Designing a minibinder against CatM

The binder covered a surface of the HTH-type transcriptional regulator CatM formed by helices and a neighbouring arginine-rich loop. This surface offered several positively charged side chains, along with nonpolar patches that included a pair of adjacent prolines.

Target sequence: MNLQDMQYFLAIIEEGSITAAAKRLHIAQPPLSRQMKQLEAQLGVQLFERGRRRIKVTEAGNLLRHRAEQILELTTNTIRELKEFDTGVRGTLSIGAVTSSWVTLLPDLIHTFRDRYPHVRFRLREGESRRITELLDKGIVDLGMVRVPVDTEVYESIELPKEPLIIAFRSGYSSLGDGDKPEVNLAELAGKPLMIHRKYKHMLTEHCHQAGFTPEILCESDDVLPLLAWATAAIGIAVVPRSAVSLVPSADLLTKVIVNPALETAAALIWVRNRFLSATARHFLSLFTSLQG

Starting binder, 90 residues: GDEELEELEEDIKGIWLLLFDVMENFGETYSDEESYERMLKIEEKAAAIGEKYGKSLSPKVRKLLEEFQDDLKEDAPAFYEYLAQELANQ

Predicted complex (target, then binder):
């Protein structure tokens, strides 16, 4: 089975008939039909039902469809990586990142990278950690940015510096804003209506229990932007990573770093262990590693 | 009624099986001349289907027959033309 077999098979499925696929592929219908029969014989399974004008794909055909899509995408990415191999000063860096990293951590890293490699373009994908690792595994993205912990048997990782969680709330909303202190003790959050990203809830709750209270969680969110918007609207007190504050340009929003104890989070830059990386991805990692040093 | 519709469905299935068989075997199991002859028989059988069901009182039968004839008009000419060109190149 070769790549052309997979391309032709997918074209037939996409068009719904062998005649339409042949037209799209600019080949005669009989050679296409014969090539698919030969593919079925080689694999020992039927991929299509005969006796219908419109293609009906068998269960085995659906398995091949899913796998062929993955193989062809990997082939396309491999060719792109090889064309960029010797230089890496031009090309495309493909990054998958969890939502929080997208708008808080990646811009600074990419800005620094562009100062050295101003001709590199970027392809960006967003999702939760499972989605990002799936994209990495398929070779759709070169690098991933996820929150720790990371499966180190599968991925190489470089952690970014830890950052604290902070509270953010509207000026005048709470007595926590009284005075000019840049910090707040965790214990002072007792009885306060907190709004938190779902990812940090367990850590917050554990530390609050150790401090002798149960936090009041007014809102859980899968995104930090709604939390900051609701804090600006005086609905409650957002608990977010320090870096997230730059997402909301509001003079009315007060922020304080949580201390005693500090609550910390980290992102990690990850890639598949033992996978050949593009020259552009290697330049990014080299710069990133030098900044950690 | 329903028996006539099922009968037409089986006749149509037979046509598509024959067409796939020719398309998959031309130039290997079937010579170009044999493939052409098999295509002529497919056209004869399709015409016979048109005669057998063309005056049916069942709206479902007429609709299915019309769809089949339209589908065959799209698929068969390109293959038929291909075979004719192959024979002319001998």
């Amino acid at each position: 089975m070769n790549l052309q077999d997979m391309q032709y098979f997918l074209a037939i499925i996409e068009e719904g008939s062998i005649t339409a696929a042949a037209k799209r592929l600019h080949i005669a219908q009989p050679p296409l039909s014969r090539q698919m029969k030969q593919l079925e014989a080689q694999l020992g399974v039927q991929l299509f039902e005969r006796g219908r004008r419109r293609i009906k794909v068998t269960e085995a055909g659906n398995l091949l469809r899913h796998r062929a899509e993955q193989i062809l995408e990997l082939t396309t990415n491999t060719i792109r990586e090889l064309k960029e191999f010797d230089t890496g000063v031009r090309g495309t860096l493909s990054i998958g990142a969890v939502t929080s990293s997208w708008v808080t951590l990646l811009p600074d890293l990419i800005h620094t990278f562009r100062d050295r490699y101003p001709h590199v373009r970027f392809r960006l994908r967003e999702g939760e950690s499972r989605r990002i690792t799936e994209l990495l595994d398929k070779g759709i993205v070169d690098l991933g940015m996820v929150r720790v912990p990371v499966d180190t048997e599968v991925y190489e990782s470089i952690e970014l510096p830890k950052e604290p969680l902070i509270i953010a709330f509207r000026s005048g909303y709470s007595s926590l804003g009284d005075g000019d202190k840049p910090e707040v003790n965790l214990a002072e959050l007792a009885g306060k209506p907190l709004m938190i990203h779902r990812k940090y809830k367990h850590m917050l709750t554990e530390h609050c229990h150790q401090a002798g209270f149960t936090p009041e969680i007014l809102c859980e969110s899968d995104d930090v932007l709604p939390l900051l918007a609701w804090a600006t609207a005086a609905i409650g007190i957002a608990v977010v990573p320090r870096s997230a504050v730059s997402l909301v340009p509001s003079a009315d929003l007060l922020t304080k770093v949580i201390v005693n104890p500090a609550l910390e989070t980290a992102a990690a830059l990850i890639w598949v262990r033992n996978r050949f990386l593009s020259a552009t991805a290697r330049h990014f990692l080299s710069l990133f590693t030098s900044l950690q040093g | 009624g329903d028996e006539e519709l099922e009968e037409l469905e089986e006749d149509i299935k037979g046509i598509w099986l024959l067409l796939f068989d020719v398309m998959e075997n031309f130039g290997e199991t079937y010579s170009d001349e044999e493939s052409y002859e098999r295509m002529l028989k497919i056209e004869e059988k399709a015409a016979a289907i048109g005669e057998k069901y063309g005056k049916s009182l069942s709206p479902k039968v007429r609709k299915l027959l019309e769809e089949f004839q339209d589908d065959l008009k799209e698929d068969a000419p390109a293959f038929y033309e291909y075979l004719a060109q192959e024979l002319a190149n001998q």

The binder met the target through helix 1, the loop after it, and helix 3. Each mutant was made from the best design so far, called the template, and compared with it. Residues belong to the binder unless marked as the target's. All structures and binding effects here were estimated by computation, and only experiments could confirm them.

1. F20I, in helix 1, made the modelled interface deteriorate. F20 had rested against target I18 and R50, and the mutant could not be placed on the target with confidence. A shorter, branched side chain probably could not replace the broad face of the ring. The template kept F20.

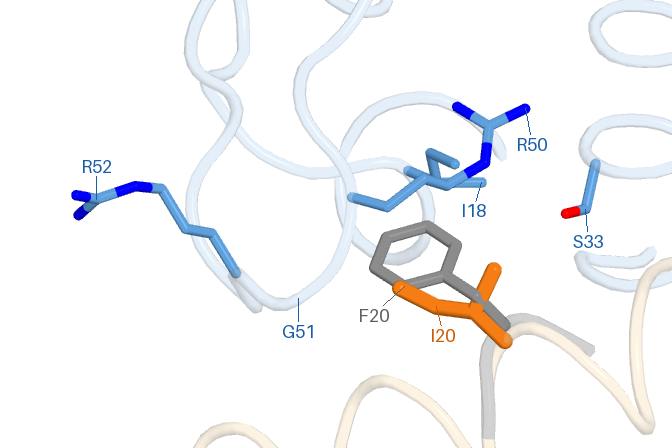
F20I near target I18, S33, R50, G51 and R52, with the old side chain gray, the new one orange and target residues blue. These views use one predicted model apiece and draw its polar contacts as dashes; a bond that most other predictions lack is treated as absent in the text.

2. With E24P, also in helix 1, the design was far less likely to bind, by the model. E24 had lain against target S33 and K37 and formed a salt bridge with target R50. No reliable binding position emerged for the mutant. Proline removes the charge and tends to disrupt helices, and either effect could have mattered.

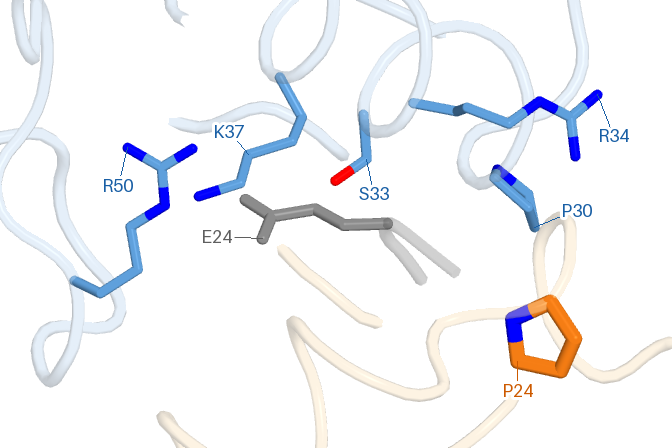
E24P laid onto the earlier design's pose, near target S33, K37 and R50.

3. L17E+L19H+F20W, all in helix 1, improved the modelled interface and gave a new template. W20 kept the contacts with target I18 and R50, reached target F48 and I55 as well, and hydrogen-bonded to the backbone of target R52. E17 retained the leucine's contact with target G51 but not target R50, while H19 grazed target Q29, where L19 had made no steady contact. Elsewhere, M23 gained target P30 as F79 lost it, D75 stopped lying against target R53, and E24 came near the like-charged target E40. The larger ring with its NH donor was a plausible source of the gain, but the three effects were not separated.

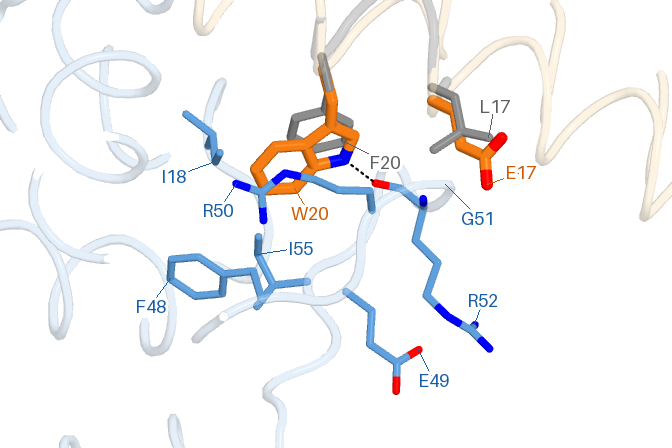
F20W and L17E with target I18, F48, R50, G51, R52 and I55.

4. After W20Y, the modelled interface deteriorated sharply. Tyrosine still met target I18 and R50 and bonded to the backbone of target R52, but no longer reached target F48 or I55. The links from E17 to target G51 and from E28 to target Q38 also disappeared. The backbone hydrogen bond was apparently not enough without tryptophan's wider nonpolar surface.

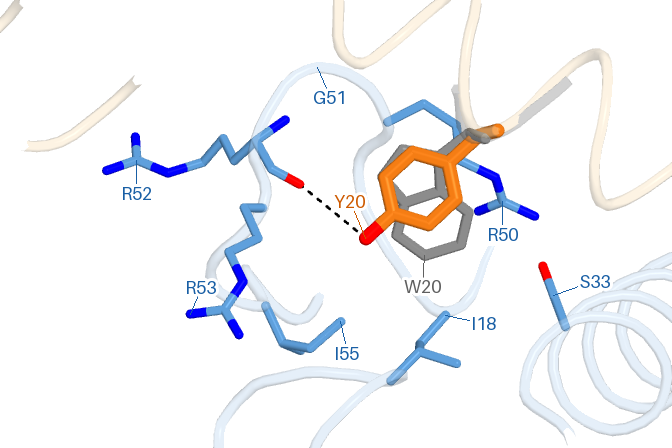
W20Y with target I18, R50, R52 and I55.

5. H19W made the design more likely to bind, by the model, and was carried forward. Both histidine and tryptophan only brushed target Q29 from helix 1, so the contacts did not explain the gain.

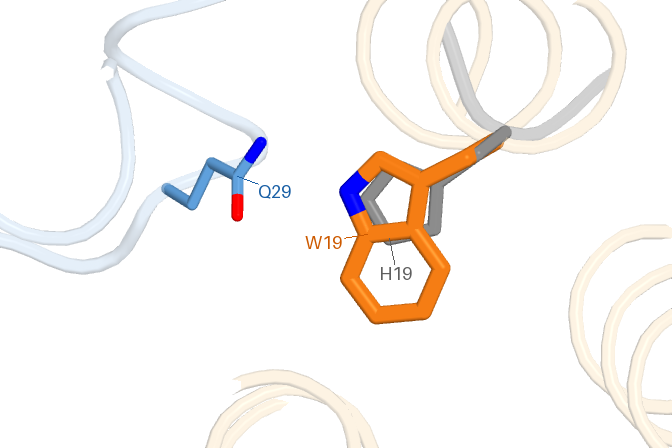
H19W beside target Q29.

6. W20Y, now on the template carrying W19, again made the modelled interface deteriorate. The bond to the backbone of target R52 survived, while contact with target F48 and I55 was lost, as was that of E17 with target G51. D75 settled against target R53, but this evidently did not make up for the smaller ring.

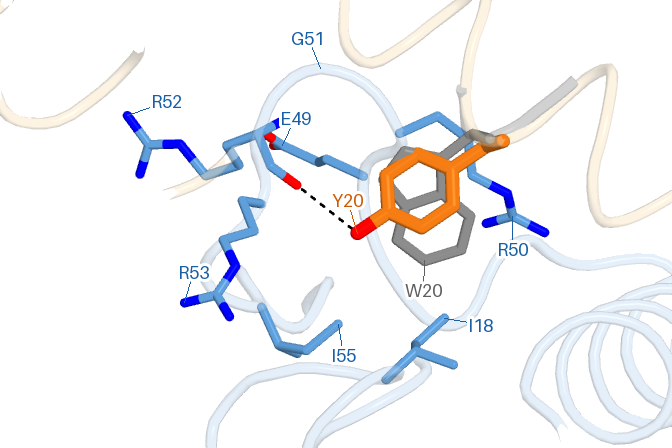
W20Y among target I18, R50, G51, R52, R53 and I55.

7. The mutant E17D+M23I+E74N was much less likely to bind, by the model. In the template, E17 touched target G51, M23 lay across target Q29 and P30, and E74 in helix 3 formed a salt bridge with target R53. The substitutions shortened one acid, branched a flexible side chain and neutralised another acid. The mutant's placement was uncertain, and no single change could be blamed.

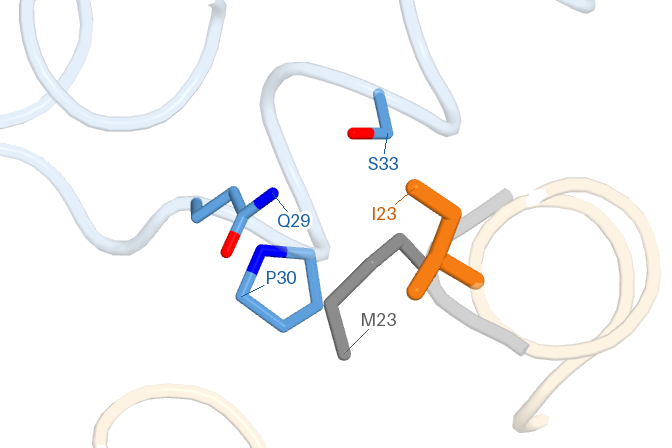
M23I with target Q29, P30 and S33.

8. M23L, in helix 1, caused a large deterioration of the modelled interface. Leucine met target Q29 and P30 as methionine had. E28 even gained a salt bridge with target R34, and D75 a backbone hydrogen bond with target Q29. These contacts did not account for the loss, although unbranched methionine may have followed the surface more closely.

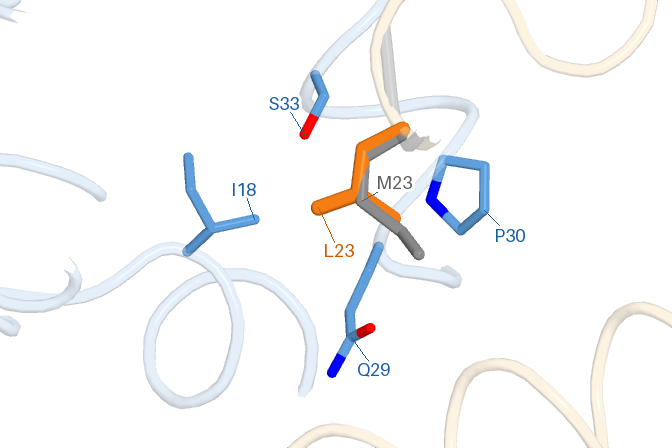
M23L with target I18, Q29, P30 and S33.

9. The modelled interface improved with A78L, in helix 3, and this mutant became the template. Alanine had made no steady contact, whereas leucine lightly touched target T19 and K23. E28 also gained a salt bridge with target R34. The longer side chain may have filled space at the edge of the interface, though such light contact was thin evidence.

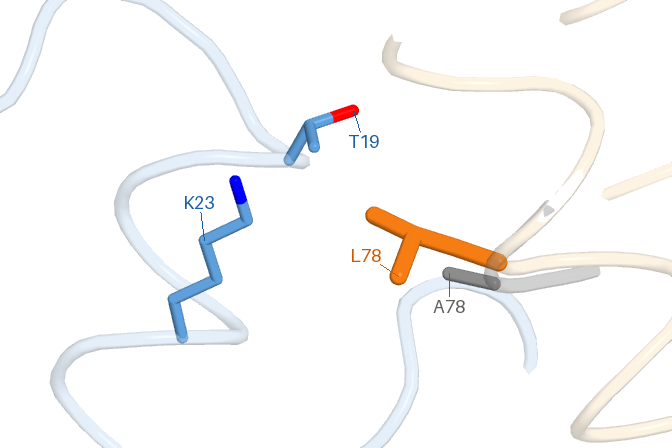
A78L beside target T19 and K23.

10. Repeating M23L on the template carrying L78 left the design less likely to bind, by the model. Target Q29 and P30 again stayed in contact, and E24 now lay against target R50 and F79 against target P30. As before, the contacts offered no explanation, but methionine had been preferred in both backgrounds and was retained.

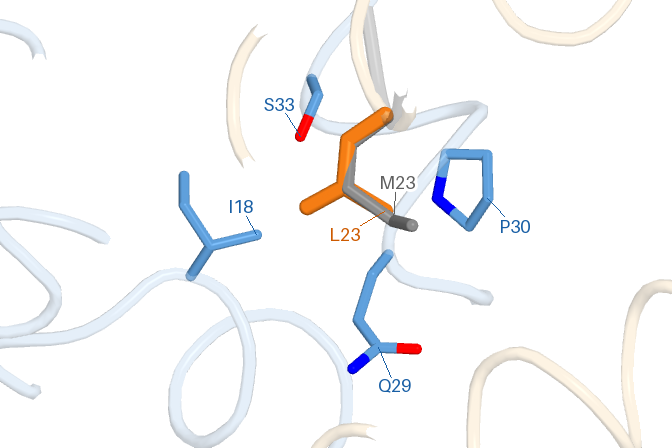
M23L near target I18, Q29, P30 and S33.

11. With E24K+F26K+L78V, the modelled interface deteriorated greatly. E24 had paired with target R50, the loop residue F26 had covered target P30 and made a backbone hydrogen bond with target R34, and L78 had skimmed target T19 and K23. No dependable complex was predicted. Adding lysines opposite a basic surface plausibly caused repulsion, but the loss of nonpolar bulk could also have contributed.

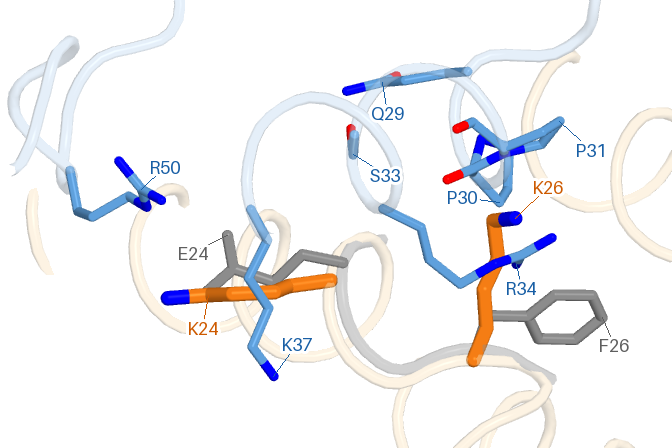
E24K and F26K laid onto the earlier design's pose, near target P30, S33, R34, K37 and R50.

12. E17R+D75K+Y82Q made binding far less likely, by the model, and left the binder's position unresolved. E17 had touched target G51. In helix 3, D75 had formed a hydrogen bond with target T19 and a salt bridge with target R53, while Y82 had covered target A28, P30 and P31. Charge reversals near the target's arginines came together with the loss of a ring, so their shares could not be assigned.

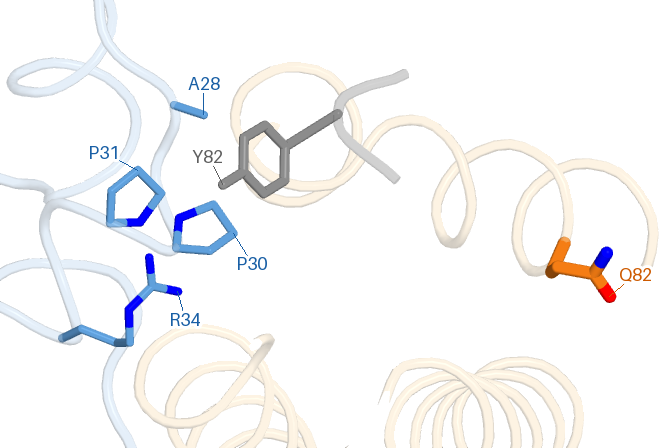
Y82Q laid onto the earlier design's pose, near target A28, P30, P31 and R34.

13. When W20Y was made on the template carrying both W19 and L78, the modelled interface deteriorated severely. Tyrosine again kept the bond to the backbone of target R52 but missed target F48 and I55, and E17 lost target G51. The same pattern in three backgrounds supported the inference that tryptophan's reach mattered.

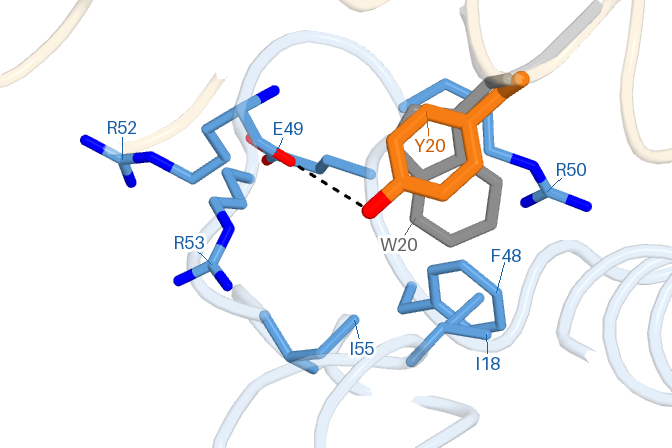
W20Y with target I18, F48, R50, R52 and I55.

14. E74D, in helix 3, gave a design less likely to bind, by the model. E74 had formed salt bridges with target K23 and R53, whereas D74 held no steady contact, and neighbouring D75 lost its hydrogen bond to target T19. The charge was unchanged, which suggested that aspartate, one methylene shorter, could not reach its partners.

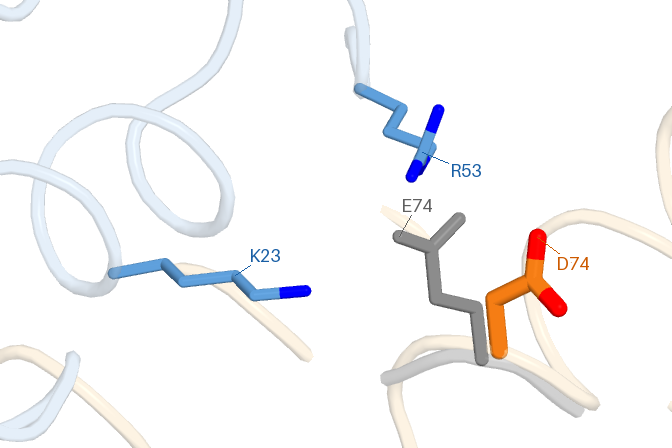
E74D with target K23 and R53.

15. A large deterioration of the modelled interface followed W16E+W20R+G27W. W16 had lain along target G51, R52 and R53, W20 had occupied the patch around target I18, F48 and I55, and G27 in the loop had just reached target R34. The mutant could not be docked reliably. Replacing large rings with charges probably cost packing, and bulk at the glycine may have strained the loop, but neither effect was isolated.

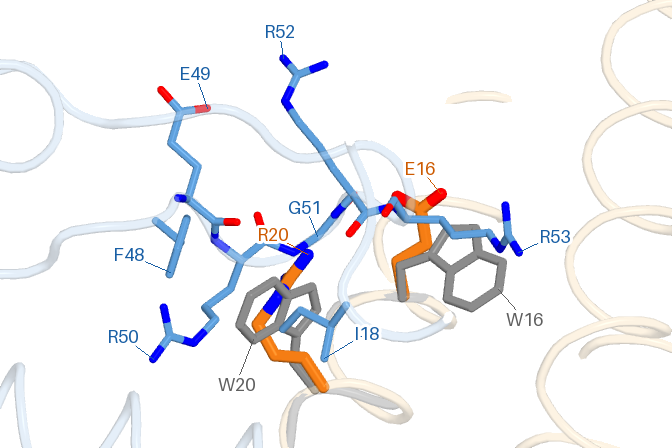
W20R and W16E laid onto the earlier design's pose, near target I18, F48, R50, G51, R52 and R53.

16. Y82Q alone made the design far less likely to bind, by the model. Glutamine kept the contact with target A28 but lost target P30 and P31. Aromatic rings stack well against prolines, and a flexible amide was probably a poor replacement. This substitution was thus damaging even without the charge reversals of mutant 12.

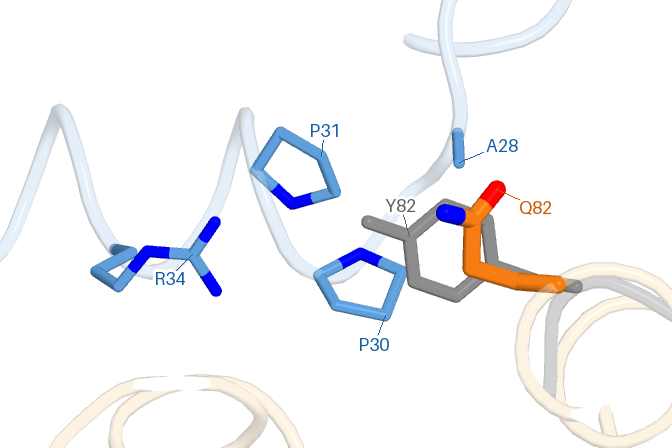
Y82Q with target A28, P30, P31 and R34.

The best design overall was mutant 9, which carried L17E+L19W+F20W+A78L relative to the start. By the model it was far more likely to bind than the starting binder, and its interface was predicted with confidence.

Final sequence: GDEELEELEEDIKGIWELWWDVMENFGETYSDEESYERMLKIEEKAAAIGEKYGKSLSPKVRKLLEEFQDDLKEDAPLFYEYLAQELANQ

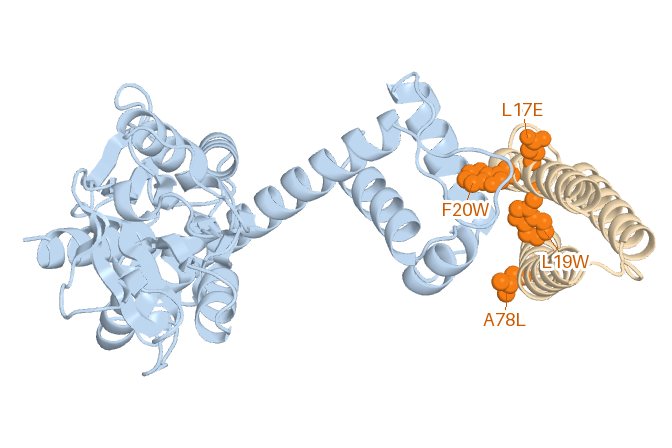
The whole final complex, with the target pale blue, the binder pale orange and side chains that differ from the start as orange spheres.

The predictions favored a binder with large aromatic side chains on the target's nonpolar patches: tryptophan at position 20 to span target I18, F48, R50 and I55, and tyrosine at 82 over target P30 and P31. They preferred methionine to leucine at 23, and tryptophan to histidine at 19, where the final model showed a hydrogen bond to target Q29. Leucine was favored over alanine at 78. W16 and F26 added aromatic contacts, though neither was changed alone.

Around these, the predictions favored acids facing the basic residues: E24 with target R50, E28 with target R34, E74 with target K23 and R53, and D71 and D75 with the target's arginine-rich loop. They argued against smaller side chains at 20, glutamine at 82, a shorter acid at 74, proline at 24, and combinations that set new positive charges against this already basic surface.